User: My target is an RNA-binding protein from Bacteroidota, and my starting binder is an antibody Fv.
Target sequence: MKSKIRKFEPQSVSKVLDEIIQSKALNNGITNARINELWFKLMGNNIFNYTEKISLKGKTLFVSLNNAALREELNYGKERIKKMINDQLGKETIGKVVLC
Starting Fv, heavy and light chains: VH: DVQLQESGPSLVKPSQTLSLTCSVTGDPDRILFWSWIRKFPGNRLEYMGFVTLSGRAYYNPSLKSRISITRDTSKNQYYLDLNSVTTEDTATYYCANWNLDYWGQGTLVTVSA VL: DIVLTQSPATLSVTPGNSVSLSCRASQSVSDYLHWYQQKSHESPRLLIKYASSLESGIPSRFSGSGSGTDFTLSINSVETEDFGMYFCQQSKSFPVTFGGGTKLEIK

Structure prediction before any mutation:
Amino acid sequence: MKSKIRKFEPQSVSKVLDEIIQSKALNNGITNARINELWFKLMGNNIFNYTEKISLKGKTLFVSLNNAALREELNYGKERIKKMINDQLGKETIGKVVLC
Amino acid sequence: DVQLQESGPSLVKPSQTLSLTCSVTGDPDRILFWSWIRKFPGNRLEYMGFVTLSGRAYYNPSLKSRISITRDTSKNQYYLDLNSVTTEDTATYYCANWNLDYWGQGTLVTVSA
Amino acid sequence: DIVLTQSPATLSVTPGNSVSLSCRASQSVSDYLHWYQQKSHESPRLLIKYASSLESGIPSRFSGSGSGTDFTLSINSVETEDFGMYFCQQSKSFPVTFGGGTKLEIK
């Protein structure tokens, strides 16, 4: 399943407000799609394919896993996960990783 | 930025234990799990198993109970022990990260009397 | 275990020509199929991950296609540094497995 990037649809409502909303939505959407792609590329499917959902809320990355043993194993490495993703993004986009 | 290097003996006698070390330098915090892979004469590659940061290991069933993979995170070193070797265990041994995109240089181990 | 069958075993090519290497899986691996190059006296080098995603730093003359059971690595306009072994690898099911390899050699 390939990720889908949300397209801009310009509106005629207040241009300043619309630009702020579109910038945040595009920025968040592109970042979420990229983080989801990076998660699967960096973590691979070599051990388990148990990732249910990935979302970025502010600077906190939430990763939902449907395997308790894998969640425990990855929790040992959550600072490394943060570093791996931020390095690929070129900035400190992620401040915290929560495995749930 | 991550470098992996295998080390250990190049010659092991049959029935002995093959013991190798993988040393990780550069940026070891970029790797979550460590794998061991071997390449037999004739270019057949076999994935042997991996160890996680917590120390839990997962093994290719083909190696049954002969294999042990362990780690020492304070030294950034990861270890392979393969018990009761035969000449059919002669191979080039590689350590690599989980995603197999960082590999060590490989070390040839010959099992011979 | 999932068996990966690569063909041909050896492929002789004149530099400048294009080639395609085949990898067939014994059961579906979806797009969890990866391609490696290994030159003499070197470790394997990842070229393509997830069937078609080019790894950073790999020349664009390399490309991958396929899904499920049939996969292809293509090299457009082979260069002299491309000669060596090529392996496919699946990550759908543990243990991960590799194909038997295709040797790309100068004609």
């Amino acid at each position: 399943m390939k990720s889908k990037i949300r397209k801009f649809e310009p509106q005629s409502v207040s241009k300043v407000l619309d630009e702020i909303i579109q910038s945040k939505a595009l920025n968040n959407g592109i970042t979420n799609a990229r983080i989801n792609e990076l998660w699967f590329k960096l973590m691979g499917n070599n051990i388990f394919n148990y990732t249910e959902k990935i979302s970025l809320k502010g600077k906190t990355l939430f990763v939902s896993l449907n395997n308790a043993a894998l969640r425990e194993e990855l929790n040992y490495g959550k600072e490394r996960i943060k570093k791996m993703i931020n390095d690929q993004l070129g900035k400190e986009t992620i401040g915290k990783v929560v495995l749930c | 930025d991550v470098q992996l290097q295998e080390s250990g003996p190049s010659l092991v006698k049959p029935s002995q234990t093959l013991s190798l070390t993988c040393s990780v330098t550069g940026d070891p915090d970029r790797i979550l799990f460590w794998s061991w892979i071997r390449k037999f004469p004739g270019n057949r590659l076999e994935y042997m198993g991996f160890v996680t940061l917590s120390g839990r290991a997962y093994y290719n069933p083909s190696l049954k109970s002969r294999i042990s993979i362990t780690r020492d995170t304070s030294k950034n070193q990861y270890y392979l022990d393969l018990n009761s070797v035969t000449t059919e265990d002669t191979a080039t041994y590689y350590c690599a990260n989980w995603n197999l995109d960082y590999w060590g240089q490989g070390t040839l181990v010959t099992v011979s009397a | 275990d999932i068996v990966l069958t690569q063909s041909p075993a050896t492929l002789s090519v004149t530099p400048g020509n294009s080639v395609s290497l085949s990898c067939r899986a014994s059961q579906s691996v979806s797009d969890y199929l990866h391609w490696y190059q290994q030159k003499s006296h070197e470790s394997p080098r990842l070229l393509i991950k997830y069937a078609s995603s080019l790894e950073s730093g790999i020349p664009s003359r390399f490309s991958g296609s396929g899904s499920g059971t049939d996969f292809t690595l293509s090299i457009n306009s082979v260069e002299t540094e491309d000669f060596g072994m090529y392996f496919c690898q699946q990550s759908k099911s543990f243990p991960v497995t590799f194909g038997g390899g295709t040797k790309l050699e100068i004609k």
Where does the Fv sit, and how are changes to it judged?

Reply: It sits on a mostly helical surface running from Phe40 to Asp87 of the target. Antibody residues are numbered sequentially along each chain. Heavy Asp27 and Asp29 pair with target Lys83 and Arg80, while heavy Thr52 and Ser54 hydrogen-bond to target Glu73. Heavy Leu32 packs among Met43, Gly77, Arg80 and Ile81. The light chain covers Phe40 and Asn45. Structures and binding effects alike are computed, the latter from a model's view of the interface; nothing here is measured.

User: Take a mutant with heavy Arg30 to Ser, heavy Asn99 to Leu and light Tyr32 to Phe. What happens?

Reply: In the parent, heavy Arg30 forms a salt bridge with target Asp87, the heavy Asn99 side chain hydrogen-bonds to the backbone of Leu42, and light Tyr32 packs on Asn45. Predicted binding is improved, so all three substitutions carry forward. Ser30 only grazes Met84, Leu99 lies lightly against Lys41 to Gly44, and Phe32 still packs on Asn45. Leu99 probably suits its partly nonpolar surroundings, but the three effects aren't separated.

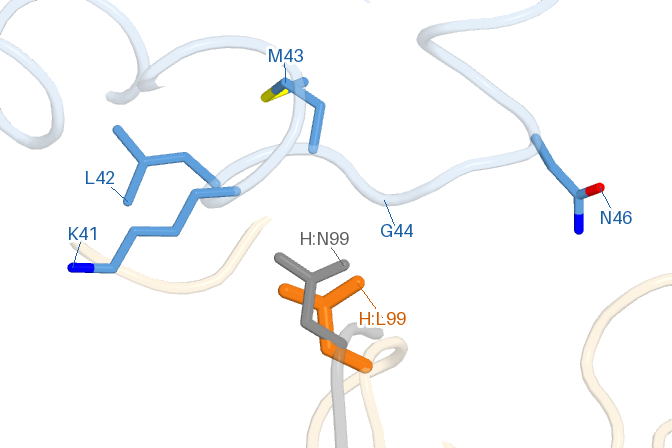
Heavy Asn99 to Leu beside target Lys41, Leu42, Met43, Gly44 and Asn46, with the old side chain gray, the new one orange and the target blue. Throughout, dashed lines are the polar contacts of just the one model drawn; the discussion ignores those that don't recur across predictions.

User: From that new parent, what about heavy Asp27 to Glu with heavy Ser30 to Ile?

Reply: Heavy Asp27 forms a salt bridge with target Lys83, though Asp87 of like charge is close by. Ser30 has only slight contact with Met84. This mutant is expected to reduce affinity greatly, and the parent stays. No reliable new contacts can be read from its model. Glu keeps the charge but is longer; Ile brings a nonpolar side chain to a charged area, which may be part of the problem.

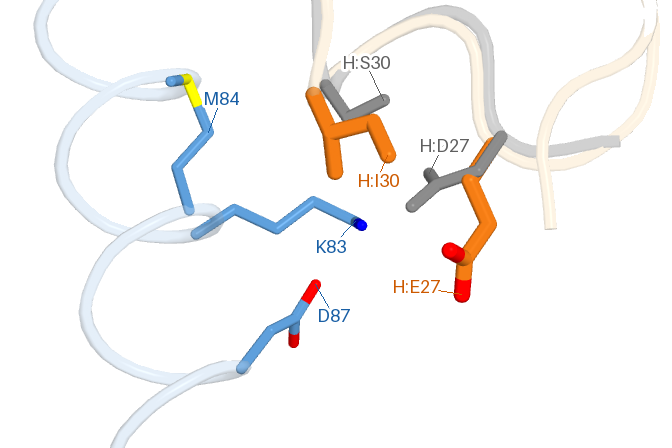
Heavy Asp27 to Glu and Ser30 to Ile, laid onto the earlier design's pose near target Lys83, Met84 and Asp87.

User: And heavy Leu32 to Gly with heavy Arg56 to Asn?

Reply: Heavy Leu32 packs on target Met43, Arg80 and Ile81, and heavy Arg56 forms a salt bridge with Glu73. Predicted binding is much reduced, leaving the parent in place. The model doesn't settle on a trustworthy arrangement. One substitution removes a nonpolar side chain and the other a positive charge facing an acid, so either loss could plausibly hurt.

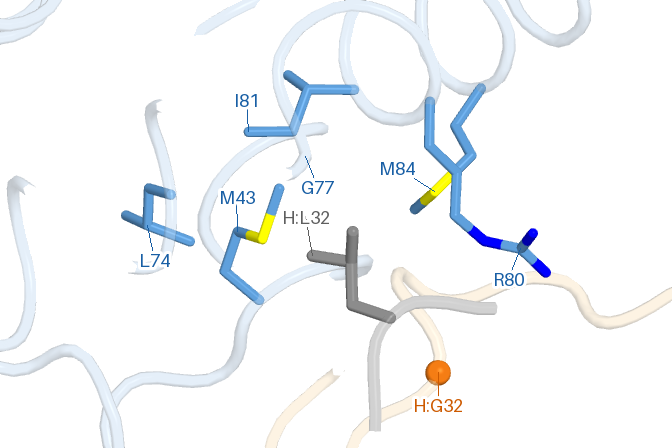
Heavy Leu32 to Gly near target Met43, Leu74, Gly77, Arg80, Ile81 and Met84.

User: Next, heavy Phe33 to Trp together with heavy Trp98 to Tyr?

Reply: Heavy Phe33 only brushes target Ile47 and Leu74. Heavy Trp98 packs on Met43, and its side chain hydrogen-bonds to that residue's backbone. The pair is expected to enhance affinity by a large margin and becomes the new parent. Trp33 now packs on Ile47, Leu70, Glu73 and Leu74, whereas Tyr98 keeps only light contact with Met43, Asn46 and Ile47. Elsewhere, Ser30 gains a hydrogen bond to Lys83, and the backbones of heavy Leu53 and Ser54 gain ones to Glu73. The larger aromatic surface of Trp33 likely helps, though Tyr98 arrives with it.

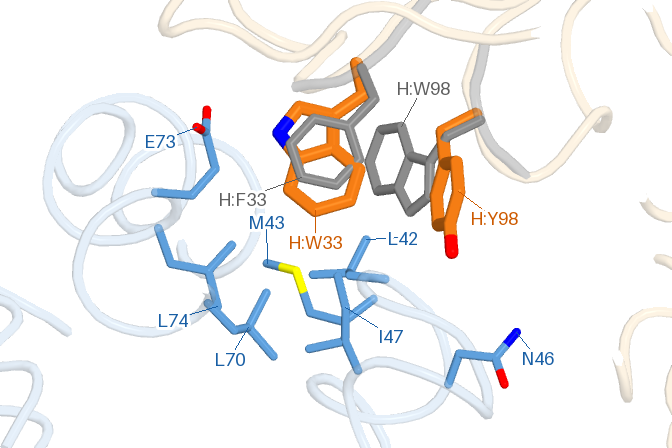
Heavy Phe33 to Trp and Trp98 to Tyr near target Leu42, Met43, Asn46, Ile47, Leu70, Glu73 and Leu74.

User: With that parent, how does heavy Asp29 to Tyr plus heavy Leu32 to Ile fare?

Reply: Heavy Asp29 forms a salt bridge with target Arg80 and packs on Lys83; Leu32 packs on Met43. Predicted binding is strongly reduced, and the parent is kept. The new contacts are too uncertain to describe. Tyr gives up the negative charge that faces two basic residues, a likely cost. Ile is as nonpolar as Leu but differently shaped, and its share is unknown.

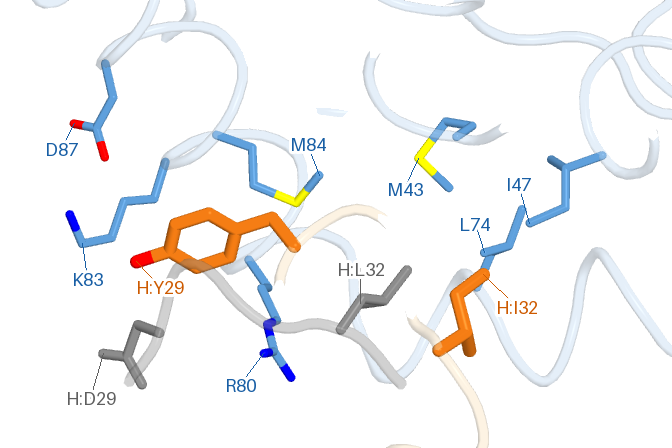
Heavy Leu32 to Ile and Asp29 to Tyr near target Met43, Ile47, Leu74, Arg80, Lys83, Met84 and Asp87.

User: Suppose heavy Trp34 becomes Lys, light Phe32 becomes Leu and light Ser91 becomes Gln?

Reply: Heavy Trp34 has only marginal contact with target Arg80, and light Phe32 packs on Asn45. Light Ser91 hydrogen-bonds to Asn45 and Asn46 through its backbone, and to Asn45 through its side chain too. The mutant is expected to reduce affinity severely; the parent remains. Its binding mode can't be placed with confidence. The bulkier Gln may disturb the close contact at Ser91, but three substitutions together hide the main cause.

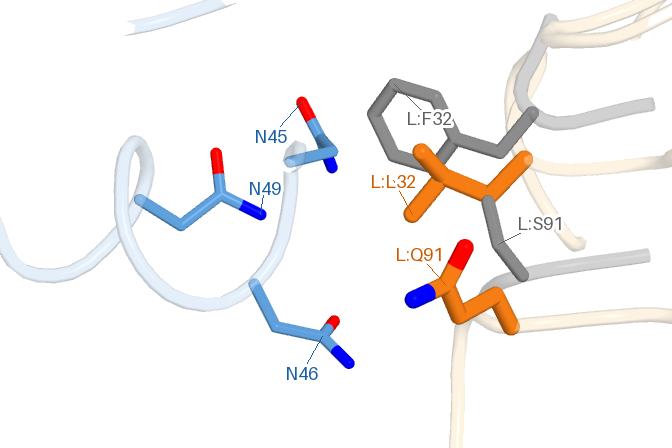
Light Ser91 to Gln and Phe32 to Leu near target Asn45, Asn46 and Asn49.

User: How about heavy Ile31 to Tyr and heavy Leu53 to Glu?

Reply: The backbone of heavy Ile31 hydrogen-bonds to target Arg80. Heavy Leu53 packs on Arg80 while its backbone hydrogen-bonds to Glu73. Here too predicted binding is reduced by a wide margin, with no change of parent. The predicted complex is too unsure to yield new contacts. Glu53 would put a negative charge near the target's own Glu73, a plausible source of repulsion.

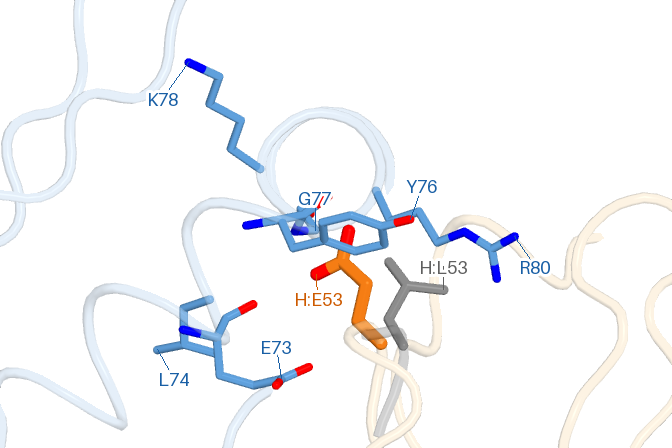
Heavy Leu53 to Glu, laid onto the earlier design's pose near target Glu73, Leu74, Tyr76, Gly77, Lys78 and Arg80.

User: Heavy Trp34 to Leu with light Tyr50 to Thr?

Reply: Heavy Trp34 hardly meets Arg80. Light Tyr50 packs on target Phe40 and Asn45, and its side chain hydrogen-bonds to the backbone of Asn45. Affinity is expected to fall sharply, and the parent stands. Leu34 has no lasting target contact, and Thr50 just grazes Phe40. Heavy Ser30 also loses its hydrogen bond to Lys83, and heavy Arg56 its salt bridge with Glu72. Thr is probably too small to replace Tyr's aromatic packing.

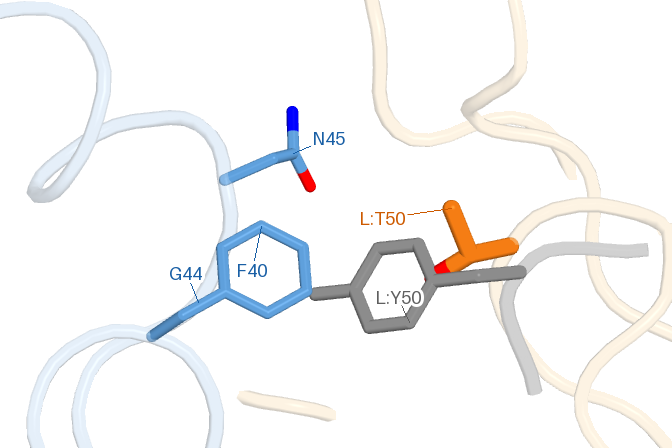
Light Tyr50 to Thr near target Phe40, Gly44 and Asn45.

User: What if heavy Trp33 goes to His, heavy Trp34 to Asp and light Phe32 to Gln?

Reply: Heavy Trp33 packs on target Ile47, Leu70, Glu73 and Leu74, Trp34 lies at the edge of Arg80, and light Phe32 packs on Asn45. Predicted binding is greatly reduced, so none of these is adopted. The modelled pose is unreliable. His is smaller and more polar than Trp, a likely poor match for Ile47, Leu70 and Leu74. Asp34 might have been expected to attract Arg80, but any such benefit doesn't rescue the mutant.

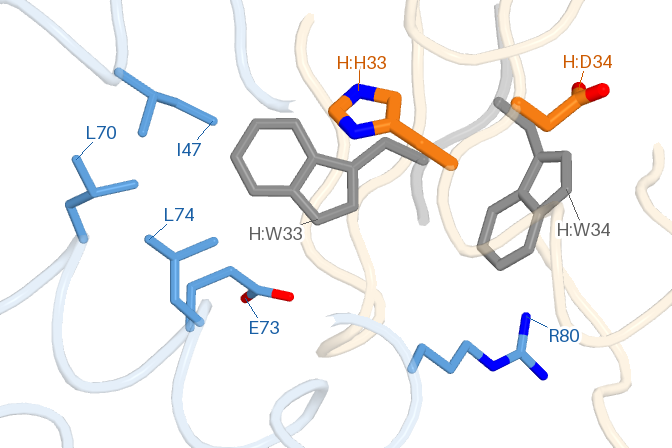
Heavy Trp33 to His and Trp34 to Asp, laid onto the earlier design's pose near target Ile47, Leu70, Glu73, Leu74 and Arg80.

User: Could Phe replace both heavy Leu32 and heavy Leu99?

Reply: Heavy Leu32 packs on target Met43, and heavy Leu99 on Met43 and Gly44. This double mutant is expected to reduce affinity by a large amount; the parent is unchanged. The model offers no dependable contacts for either Phe. Both stay nonpolar, so the added bulk is the likelier difficulty, at one position or both.

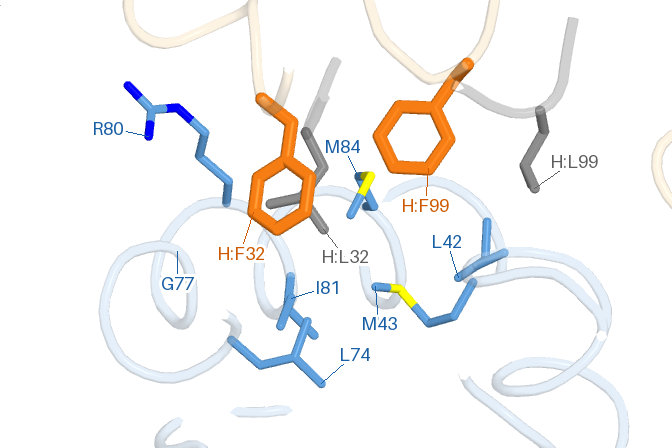
Heavy Leu32 to Phe and Leu99 to Phe near target Leu42, Met43, Leu74, Gly77, Arg80, Ile81 and Met84.

User: Then heavy Asp29 to Pro, heavy Leu53 to Ile and heavy Leu99 to Phe?

Reply: Asp29 pairs with target Arg80 and packs on Lys83. Leu53 packs on Arg80 with a backbone hydrogen bond to Glu73, and Leu99 packs on Met43 and Gly44. Predicted binding is far weaker, and the parent holds. Where the new side chains settle is unclear. Losing Asp29's charge opposite Arg80 is one likely cost, but the substitutions can't be ranked.

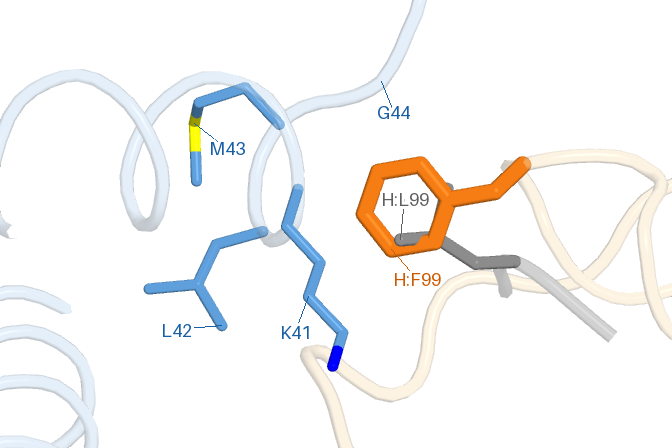
Heavy Leu99 to Phe near target Lys41, Leu42, Met43 and Gly44.

User: Try heavy Leu32 to Met and light Tyr50 to Trp.

Reply: Leu32 packs on target Met43; light Tyr50 packs on Phe40 and Asn45 and hydrogen-bonds to the backbone of Asn45. The mutant is expected to reduce affinity markedly, by a large step, and isn't adopted. Met32 packs on Leu74, Ile81 and Met84, while Trp50 shifts to Lys41. Ser30 loses its hydrogen bond to Lys83, Trp33 its packing on Leu70, and Leu99 its packing on Met43. Met32's new contacts evidently don't compensate; Trp50 may simply be too large for Tyr's place.

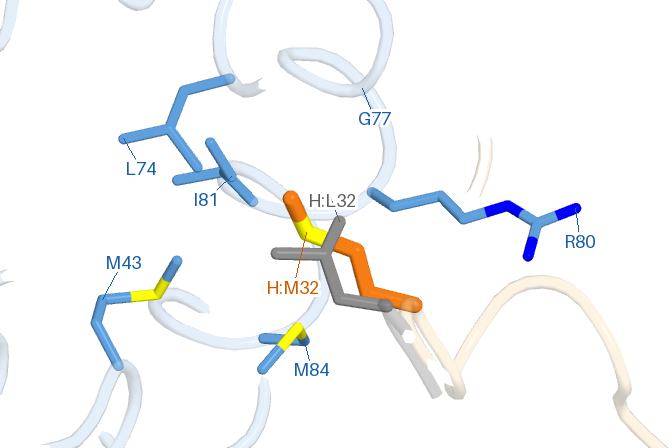
Heavy Leu32 to Met near target Met43, Leu74, Gly77, Arg80, Ile81 and Met84.

User: And heavy Leu32 to Ile with heavy Leu99 to Tyr?

Reply: In the parent, Leu32 packs on target Met43, and Leu99 on Met43 and Gly44. Predicted binding is heavily reduced, and the parent continues. No new contact is modelled clearly enough to trust. Tyr99 adds both size and a polar group where a compact nonpolar side chain sat, which may fit badly, but Ile32 could contribute as well.

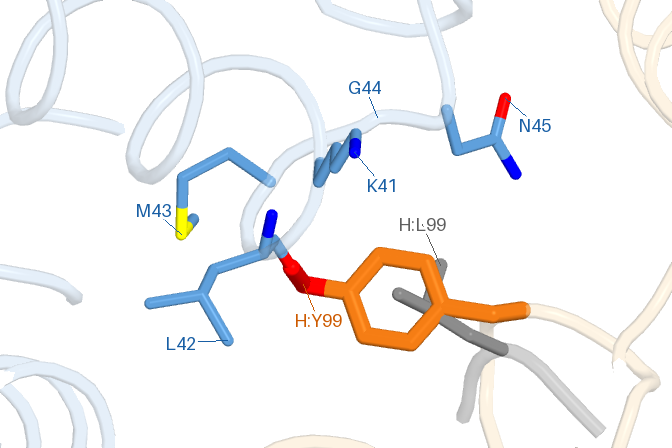
Heavy Leu99 to Tyr near target Lys41, Leu42, Met43, Gly44 and Asn45.

User: Heavy Asp101 to Glu with light Phe32 to Tyr?

Reply: Heavy Asp101 has no steady target contact; light Phe32 packs on Asn45. Predicted binding is improved, and both substitutions enter the new parent. Glu101 comes just within reach of Lys41, and Tyr32 packs on Asn45 as Phe did. Heavy Arg56 loses its salt bridge with Glu72. Glu's charge suits nearby Lys41, but so slight a contact doesn't fully explain the gain.

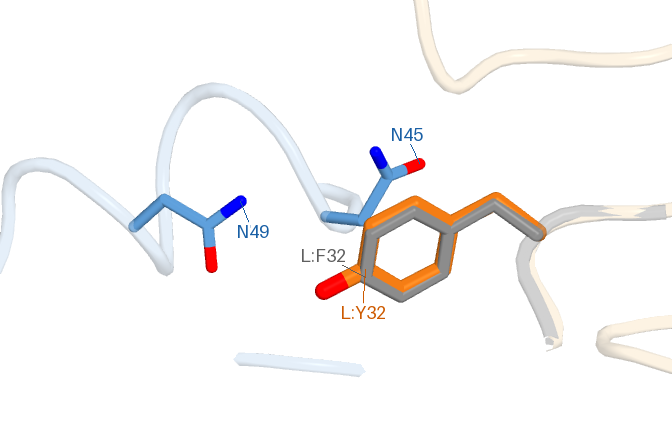
Light Phe32 to Tyr near target Asn45 and Asn49.

User: From this parent, what do heavy Ser30 to Arg and heavy Trp33 to Phe do?

Reply: Ser30 hydrogen-bonds to target Lys83, and Trp33 packs on Ile47, Leu70, Glu73 and Leu74. Affinity is expected to be reduced, clearly though not drastically, so the parent is retained. Arg30 forms a salt bridge with Asp87, and Arg56 regains one with Glu72, but Phe33 packs only on Glu73. The smaller aromatic ring probably covers too little nonpolar surface, and the added salt bridges don't make up for it.

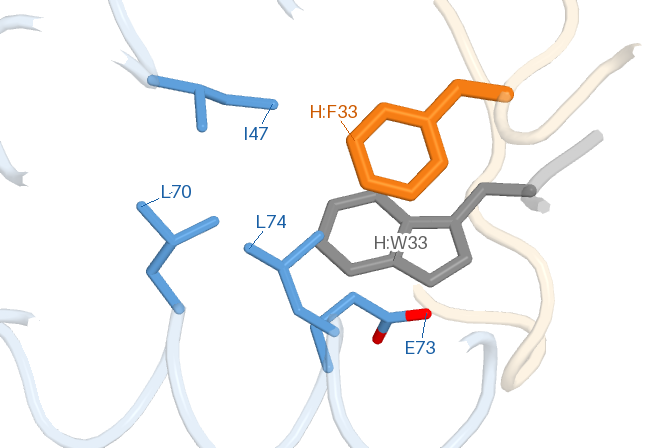
Heavy Trp33 to Phe near target Ile47, Leu70, Glu73 and Leu74.

User: Which design is best overall, and what does it teach about this target?

Reply: The best is the parent carrying heavy Ser30, Trp33, Tyr98, Leu99 and Glu101, with light Tyr32 back to its starting identity. Its predicted binding is far better than the starting Fv's.
Final Fv, heavy and light chains: VH: DVQLQESGPSLVKPSQTLSLTCSVTGDPDSILWWSWIRKFPGNRLEYMGFVTLSGRAYYNPSLKSRISITRDTSKNQYYLDLNSVTTEDTATYYCANYLLEYWGQGTLVTVSA VL: DIVLTQSPATLSVTPGNSVSLSCRASQSVSDYLHWYQQKSHESPRLLIKYASSLESGIPSRFSGSGSGTDFTLSINSVETEDFGMYFCQQSKSFPVTFGGGTKLEIK

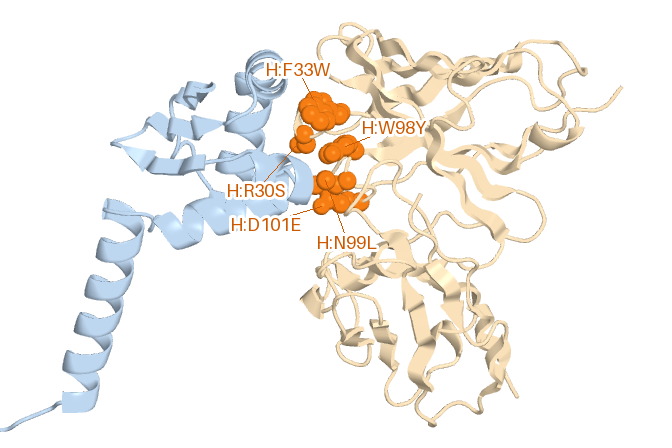
The whole final complex, with the target pale blue, the binder pale orange and the side chains that differ from the start as orange spheres.

User: So what does this target want from a binder?

Reply: The predictions favor a large aromatic at heavy 33, where Trp covers Ile47, Leu70 and Leu74 beside Glu73; mutants with His or Phe there do worse. They favor acids at heavy 27 and 29, facing Lys83 and Arg80, and a compact nonpolar Leu at heavy 99, by Met43 and Gly44. Leu is also the safest choice at heavy 32, since every mutant with Gly, Ile, Phe or Met there loses ground. Heavy Thr52 and Ser54, never varied, hydrogen-bond to Glu73, so small polar side chains look suitable.

On the light chain, keep Tyr50 on Phe40 and Asn45, and Ser91 on Asn45 and Asn46. Position 32 appears to accept Phe or Tyr. Avoid an acid at heavy 53 near Glu73, extra bulk at heavy 99, and changes to heavy Trp34, whose importance its faint target contact doesn't explain. Most of these substitutions were modelled in combination, so each lesson is a lead, not an isolated effect.